Antibody variants against a Ruminococcus fluoroacetyl-CoA-specific thioesterase-like domain-containing protein

Target sequence: MKDITIGLTGTSELTVSENELAKNVGSGSLEVFATPVMIMLMEKAACSCITEYLEGDETTVGTEMNVKHTSATPKNMKVCAEAELLEVNGRELIFSVKAYDEAGDIGSGIHKRFLVYGDKFIQKTYSKI

Starting antibody Fv, with heavy chain (HC) and light chain (LC) each numbered sequentially: VH: QVQLVQSGAEVKKPGASVKVSCKASGYTFTDYDINWVRQAPRQGLEWMGMISPDDGYTRYAQKFKDRVTMTRDTSTSTVYMELSSLRSEDTAVYYCAREGGNENDEIVVYWGQGTLVTVSS VL: DIVMTQTPLSLSVTPGQPASISCRSSESLLGFLGITSLYWYLHKPGQPPQLLIYLVNKRASGVPDRFSGSGSGTDFTLKISRVEAEDVGVYYCMQDEDFPITFGGGTKVEIK

Predicted starting complex, target first:
Amino acid sequence: MKDITIGLTGTSELTVSENELAKNVGSGSLEVFATPVMIMLMEKAACSCITEYLEGDETTVGTEMNVKHTSATPKNMKVCAEAELLEVNGRELIFSVKAYDEAGDIGSGIHKRFLVYGDKFIQKTYSKI
Amino acid sequence: QVQLVQSGAEVKKPGASVKVSCKASGYTFTDYDINWVRQAPRQGLEWMGMISPDDGYTRYAQKFKDRVTMTRDTSTSTVYMELSSLRSEDTAVYYCAREGGNENDEIVVYWGQGTLVTVSS
Amino acid sequence: DIVMTQTPLSLSVTPGQPASISCRSSESLLGFLGITSLYWYLHKPGQPPQLLIYLVNKRASGVPDRFSGSGSGTDFTLKISRVEAEDVGVYYCMQDEDFPITFGGGTKVEIK
């Protein structure tokens, strides 16, 4: 991994469609933006902070997501997630994450990722079989 | 059956370069990384680096970073390790080694026979 | 770099007796999903290294069951329940959790 600087930021966004509603994801029964999809968007934002610093088969895997989802979002509204790199502890990366819709904040928290070597990581994962 | 066959022993003078070949057979060449490991007389095993034959991506140990180059030729299923600016301390047996399959994961399982490189004035 | 420290440096064993080799890493080798990337090799003179144990405690194909591995985190052990003449050589632990791949300094096992 190239030399990396605390404070790197990243973003990710989507417009809520049928595919992102809790009812259709299966995480709830209502036609509102699903919590797991907000979490996925936050994770994408965190990954985007560091993409340019990864070398070869390097990637990161999520190890912790500790967030609150504090406001519901209707279908057809835009949602944005933002991430900031707070700490680098060897191969551990710690991010602040937040999300907002067109009306305001909808969630925030802390996300941790770990640097891995993609091909080796996949092969070792499948050694559980 | 997986086989790694290395080029023969070499005698070099200080300051020269050496290029050791490792020809792979018995498997799909581009599916597995090749590592290079050496052992100097009365010393332990030392990892030098690796190459992914699929795209030619390499990782080198910091100690060798400025002097080692690893390449591959997919048409001959052969990897090469070139070490430049040779010193007497580079006298060693050099091994190429392939990572294992699914049951052995990413560990080094298959080794070439070794290539003795002697650096002497 | 992860430093691998083996003890003892050499071991002289009466045939048929057990042997135990320790390997300690400078950092935890416990990876994501609980996988620990620790390996043991036997290197006999004139031969390439031979894999004995992978992922702490799994025996490689063709390795007798008198060889066993154990440990976690930073602390690992290779045991030979009954040392035989064919077990003579230098034993190395190795990690591939992080680059560079690193080996222990080796433990020479010989028969008294």

Nothing here was measured in a laboratory: all structures and effects on binding are a model's predictions.

1. Q: LC Ser37, in CDR-L1, hydrogen-bonds to Lys124 on a target helix. What does tyrosine in place of LC Ser37 do? A: It is predicted to impair binding, so the starting design remains the current lead. Tyrosine cannot be placed reliably, but its ring may be too large for a spot that suits serine's short hydroxyl side chain.

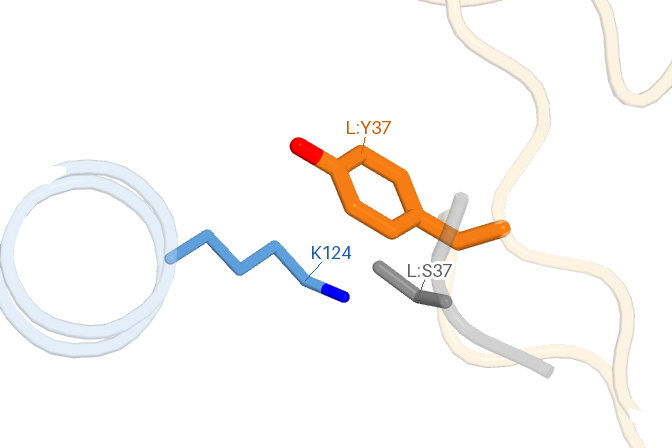
Tyrosine in place of LC Ser37 near target Lys124, with the old side chain gray, the new one orange and target residues blue. Each close-up shows one of several predicted models, with close polar atoms joined by dashes; the description keeps to bonds found in a majority of the models.

2. Q: LC Leu33, also in CDR-L1, rests against target Thr125. How does lysine in place of LC Leu33 fare? A: Computed binding goes down, and the leucine stays. The new contacts are uncertain. Burying a charge probably costs more here than burying a nonpolar side chain.

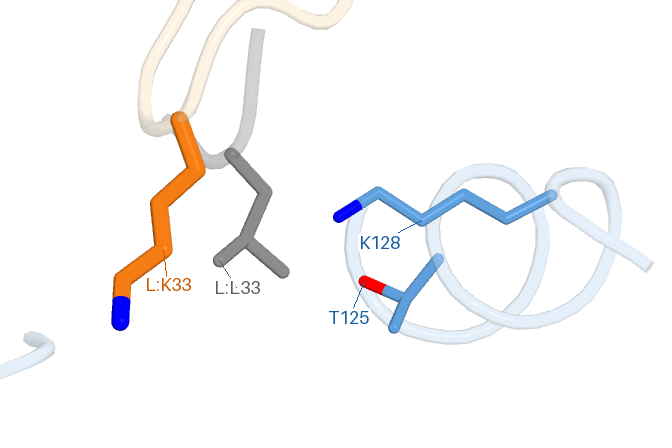
Lysine in place of LC Leu33, with target Thr125 and Lys128.

3. Q: In CDR-L3, LC Glu97 forms a salt bridge and a backbone hydrogen bond with Arg91 in a target loop. What follows from aspartate in place of LC Glu97? A: The variant is a poorer predicted binder and is set aside. No dependable structure emerges. Aspartate keeps the charge but is one carbon shorter, which suggests that reach matters.

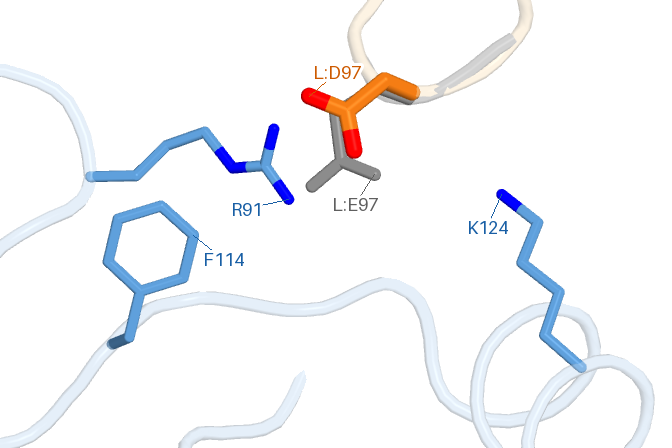
Aspartate in place of LC Glu97, with target Arg91, Phe114 and Lys124.

4. Q: What about tryptophan in place of LC Ser37, the hydrogen-bond partner of target Lys124? A: This is a predicted loss, and serine is retained. The modelled arrangement is unreliable, but the tyrosine and tryptophan results together suggest little room for an aromatic ring.

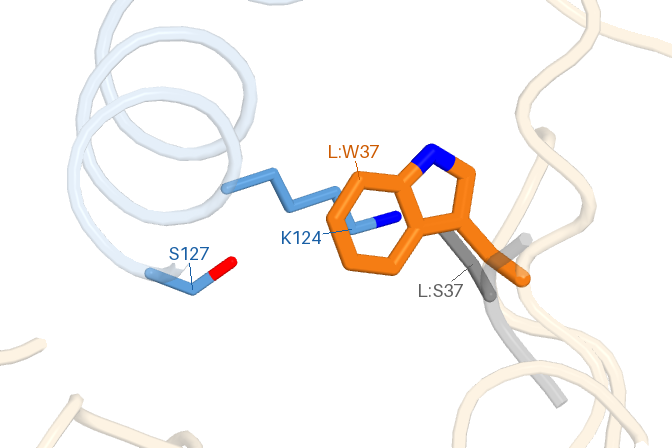
Tryptophan in place of LC Ser37, with target Lys124 and Ser127.

5. Q: HC Asp105, in CDR-H3, has no consistent contact with the target. What is the effect of histidine in place of HC Asp105? A: It is predicted to improve binding, and this variant becomes the current lead. Histidine lies against target Ile129, HC Asn102 meets target Tyr126, and LC Leu55 meets target Lys124. LC Asp96 trades its salt bridge with target Lys120 for packing against it. A largely neutral ring probably suits the nonpolar isoleucine better than a carboxylate does, though the other shifts may contribute.

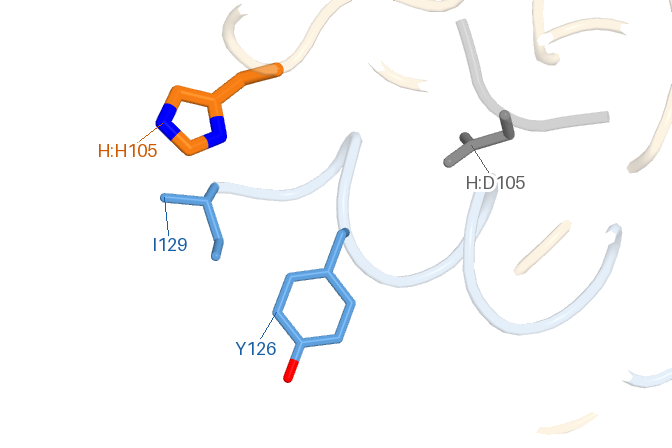
Histidine in place of HC Asp105, with target Tyr126 and Ile129 and the old binder laid onto the new pose.

6. Q: The framework residue LC Tyr54 only grazes target Ser127. How does threonine in place of LC Tyr54 compare? A: It is inferior by the score and is dropped. Threonine makes no lasting target contact. LC Leu33 gains contact with target Phe121, but HC Asn102 loses target Gln123 and Tyr126, and LC Leu55 loses target Lys124. The tyrosine may therefore act indirectly, by supporting nearby loops.

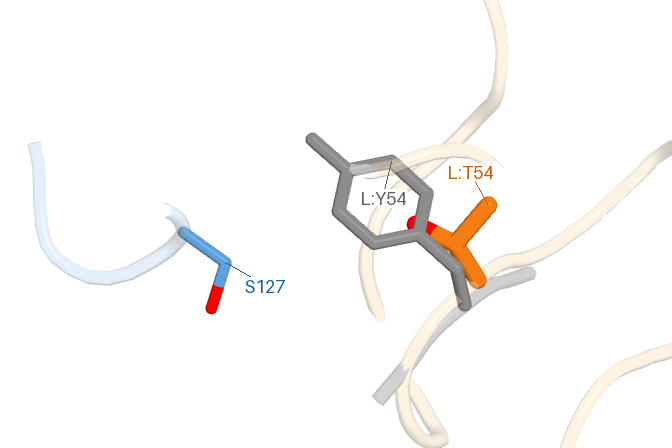
Threonine in place of LC Tyr54, with target Ser127.

7. Q: LC Asp98, in CDR-L3, sits against target Arg91 and hydrogen-bonds to target Tyr117. What happens with tryptophan in place of LC Asp98? A: Computed binding goes down sharply, so aspartate remains. Where the ring would sit is unclear. A small acidic hydrogen-bond acceptor plausibly suits an arginine and a tyrosine much better than a bulky indole does.

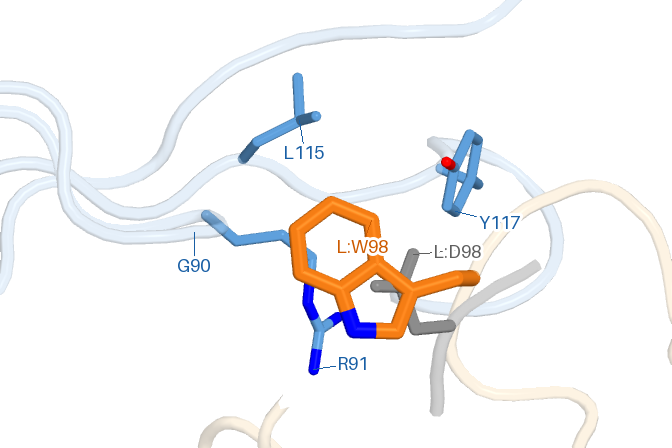
Tryptophan in place of LC Asp98, with target Gly90, Arg91, Leu115 and Tyr117.

8. Q: HC Tyr32, in CDR-H1, brushes target Gln123. What does histidine in place of HC Tyr32 do? A: Predicted binding is essentially unchanged, and the current lead stands. Histidine touches target Gln123 just as lightly, so the kind of ring seems to matter little. Shifts elsewhere may cancel: for example, LC Asp96 regains its salt bridge with target Lys120, while HC Asn102 loses a backbone hydrogen bond to target Gln123.

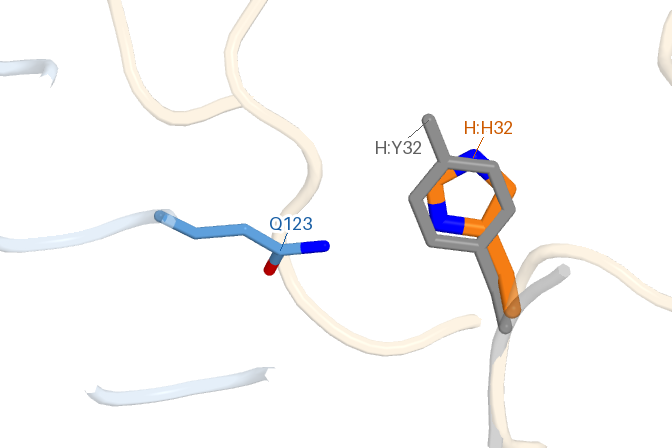
Histidine in place of HC Tyr32, with target Gln123.

9. Q: LC Phe99, in CDR-L3, presses against target Tyr117 and Lys120. How does histidine in place of LC Phe99 fare? A: It brings a large predicted loss and is discarded. Its contacts cannot be assigned with confidence. A smaller, more polar ring likely makes a poor partner for the tyrosine ring and the lysine's hydrocarbon stem.

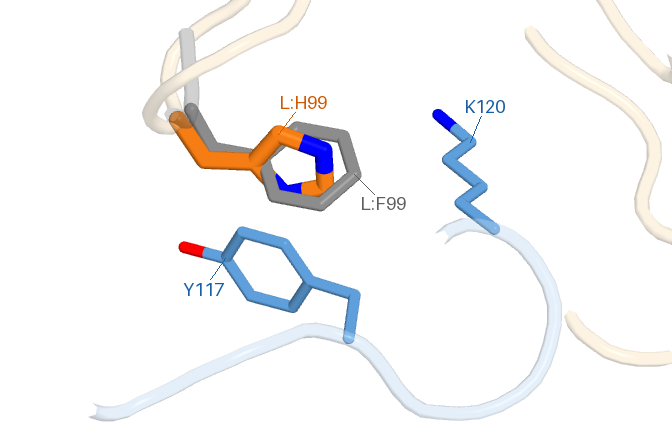
Histidine in place of LC Phe99, with target Tyr117 and Lys120.

10. Q: And serine in place of LC Phe99, the same ring that contacts target Tyr117 and Lys120? A: This is a far poorer predicted binder, so phenylalanine stays. Again the geometry is uncertain. Both replacements are smaller and more polar, pointing to a need for a broad hydrophobic surface.

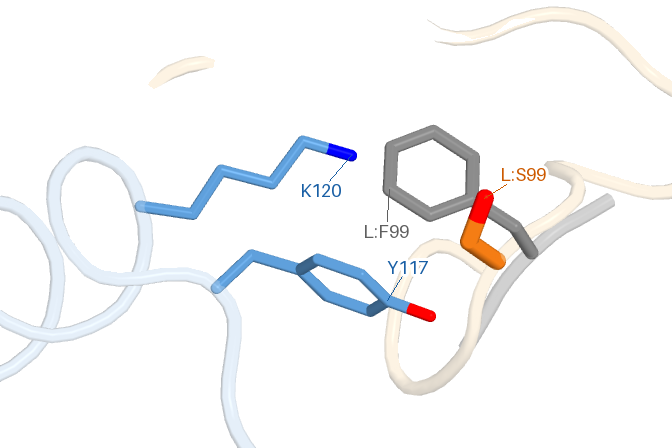
Serine in place of LC Phe99, with target Tyr117 and Lys120.

11. Q: HC Tyr57, in CDR-H2, lies along a target loop at Glu55 and Gly56. What results from serine in place of HC Tyr57? A: The change is predicted to impair binding and is not kept. There is no trustworthy placement for serine, but it is probably too short to cover the loop as a flat ring can.

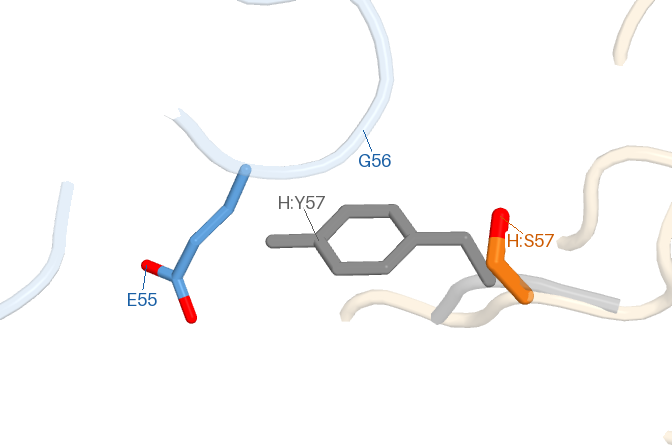
Serine in place of HC Tyr57, with target Glu55 and Gly56.

12. Q: The current lead now carries HC His105, and LC Glu97 keeps its salt bridge and backbone hydrogen bond with target Arg91. What does aspartate in place of LC Glu97 do in this setting? A: It is far inferior by the score, and glutamate is retained. The structure is again unresolved, but losses in both backgrounds support the idea that the acid needs its full length.

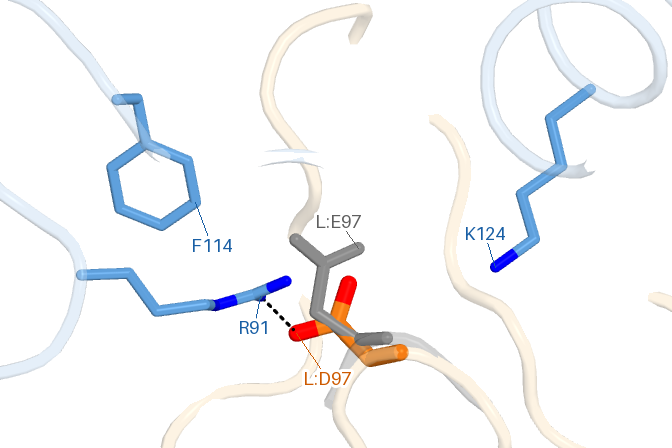
Aspartate in place of LC Glu97, shown with target Arg91, Phe114 and Lys124.

13. Q: HC Gly101, in CDR-H3, scarcely reaches target Gln123. What is the effect of leucine in place of HC Gly101? A: Computed binding goes up, and the change joins HC His105 in the current lead. Leucine settles against Gln123, Tyr126 and Ser127 on the target helix, likely covering surface that glycine leaves open. HC Glu99 gains a hydrogen bond to target Gln123 and no longer sits near the like charge of target Asp119. HC Arg59 regains a salt bridge with target Asp57, while HC Asn102 gives up target Gln123 and Tyr126.

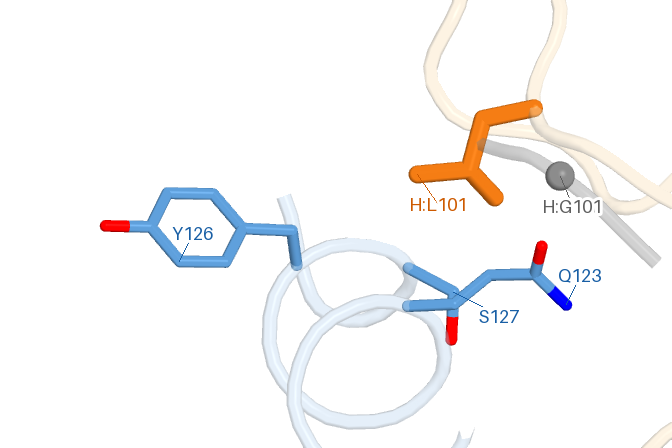
Leucine in place of HC Gly101, with target Gln123, Tyr126 and Ser127.

14. Q: HC Arg59, in CDR-H2, forms salt bridges with target Asp57 and Glu58 and leans on target Tyr117. How does valine in place of HC Arg59 compare? A: The result is a predicted loss, and arginine stays. Valine holds no stable target contact, presumably because it has neither the length nor the positive charge to engage this acidic patch.

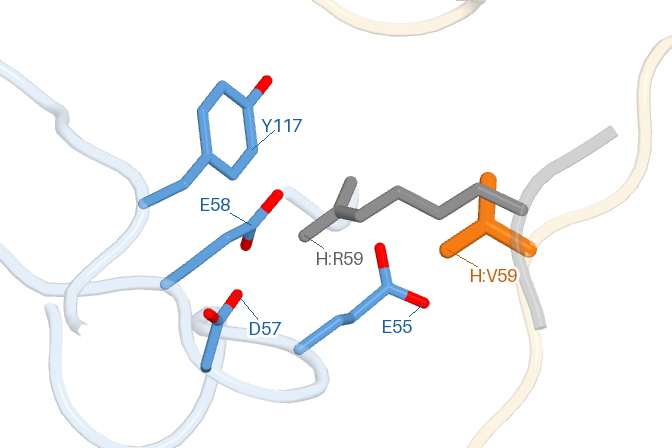
Valine in place of HC Arg59, with target Glu55, Asp57, Glu58 and Tyr117.

15. Q: In the current lead, LC Phe32 of CDR-L1 contacts target Thr63. What happens with proline in place of LC Phe32? A: It gives a large predicted gain and is carried forward. Proline nestles against Val61, Phe114 and Val116 on the target's strands, and LC Ile35 gains contact with target Phe121. The compact ring may fit this hydrophobic patch more closely, and its restricted backbone may steady the loop.

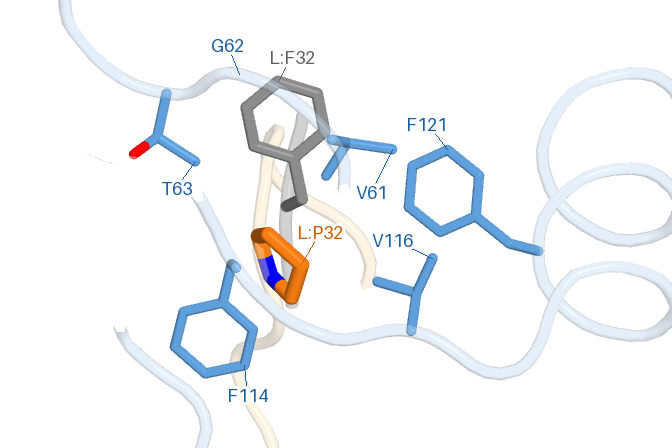
Proline in place of LC Phe32, with target Val61, Gly62, Thr63, Phe114, Val116 and Phe121.

16. Q: LC Leu55, in CDR-L2, rests on target Lys124. What does tryptophan in place of LC Leu55 do? A: It is predicted to impair binding severely, so leucine is kept. Tryptophan touches target Lys124 and Ser127, and LC Glu97 gains a salt bridge with that lysine. HC Ile107 shifts from target Ser127 to Gln123, LC Leu33 shifts from target Val61 to Thr125, and LC Ile35 loses target Phe121. The added bulk may disturb neighboring hydrophobic packing, though the contacts do not fully explain so large a loss.

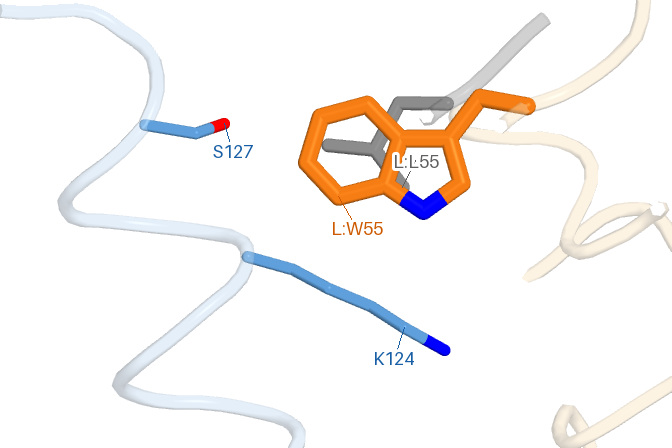
Tryptophan in place of LC Leu55, with target Lys124 and Ser127.

The best design overall combines histidine in place of HC Asp105, leucine in place of HC Gly101 and proline in place of LC Phe32. It is a far better predicted binder than the start, and its interface is modelled with confidence.

Final sequence: VH: QVQLVQSGAEVKKPGASVKVSCKASGYTFTDYDINWVRQAPRQGLEWMGMISPDDGYTRYAQKFKDRVTMTRDTSTSTVYMELSSLRSEDTAVYYCAREGLNENHEIVVYWGQGTLVTVSS VL: DIVMTQTPLSLSVTPGQPASISCRSSESLLGPLGITSLYWYLHKPGQPPQLLIYLVNKRASGVPDRFSGSGSGTDFTLKISRVEAEDVGVYYCMQDEDFPITFGGGTKVEIK

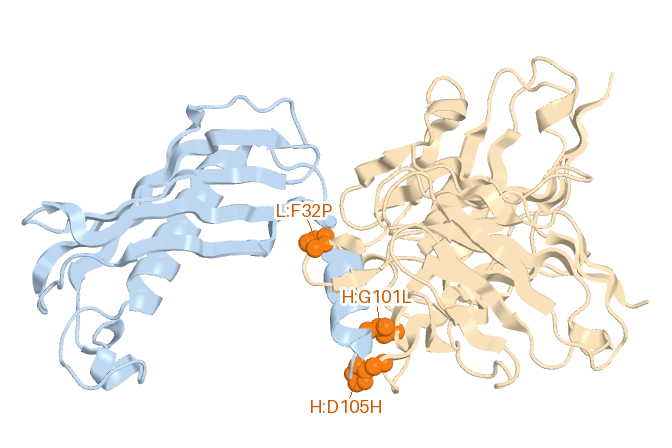
The whole final complex, with the target pale blue, the binder pale orange and the side chains that differ from the start as orange spheres.

The predictions favor close, largely nonpolar packing in two areas. On the target's strands, a compact proline at LC 32 meets Val61, Phe114 and Val116. Along the target's last helix and just beyond it, leucine at HC 101 covers Gln123, Tyr126 and Ser127, and histidine at HC 105 reaches Ile129. Aliphatic side chains at LC 33, 35 and 55 add packing around target Phe121 and Lys124.

They also favor matched charges with enough reach: arginine at HC 59 for target Asp57 and Glu58, glutamate at LC 97 for target Arg91, and aspartate at LC 98 beside target Arg91 and Tyr117. LC Asp96 and HC Glu99 pair with target lysines in the model, although neither is varied. Serine suits LC 37, while large aromatic rings are preferred at LC 99, HC 57 and LC 54.

The changes they disfavor are bulky rings at LC 37, 55 or 98, lysine at LC 33, a shorter acid at LC 97, valine at HC 59, and smaller polar replacements for those aromatic rings.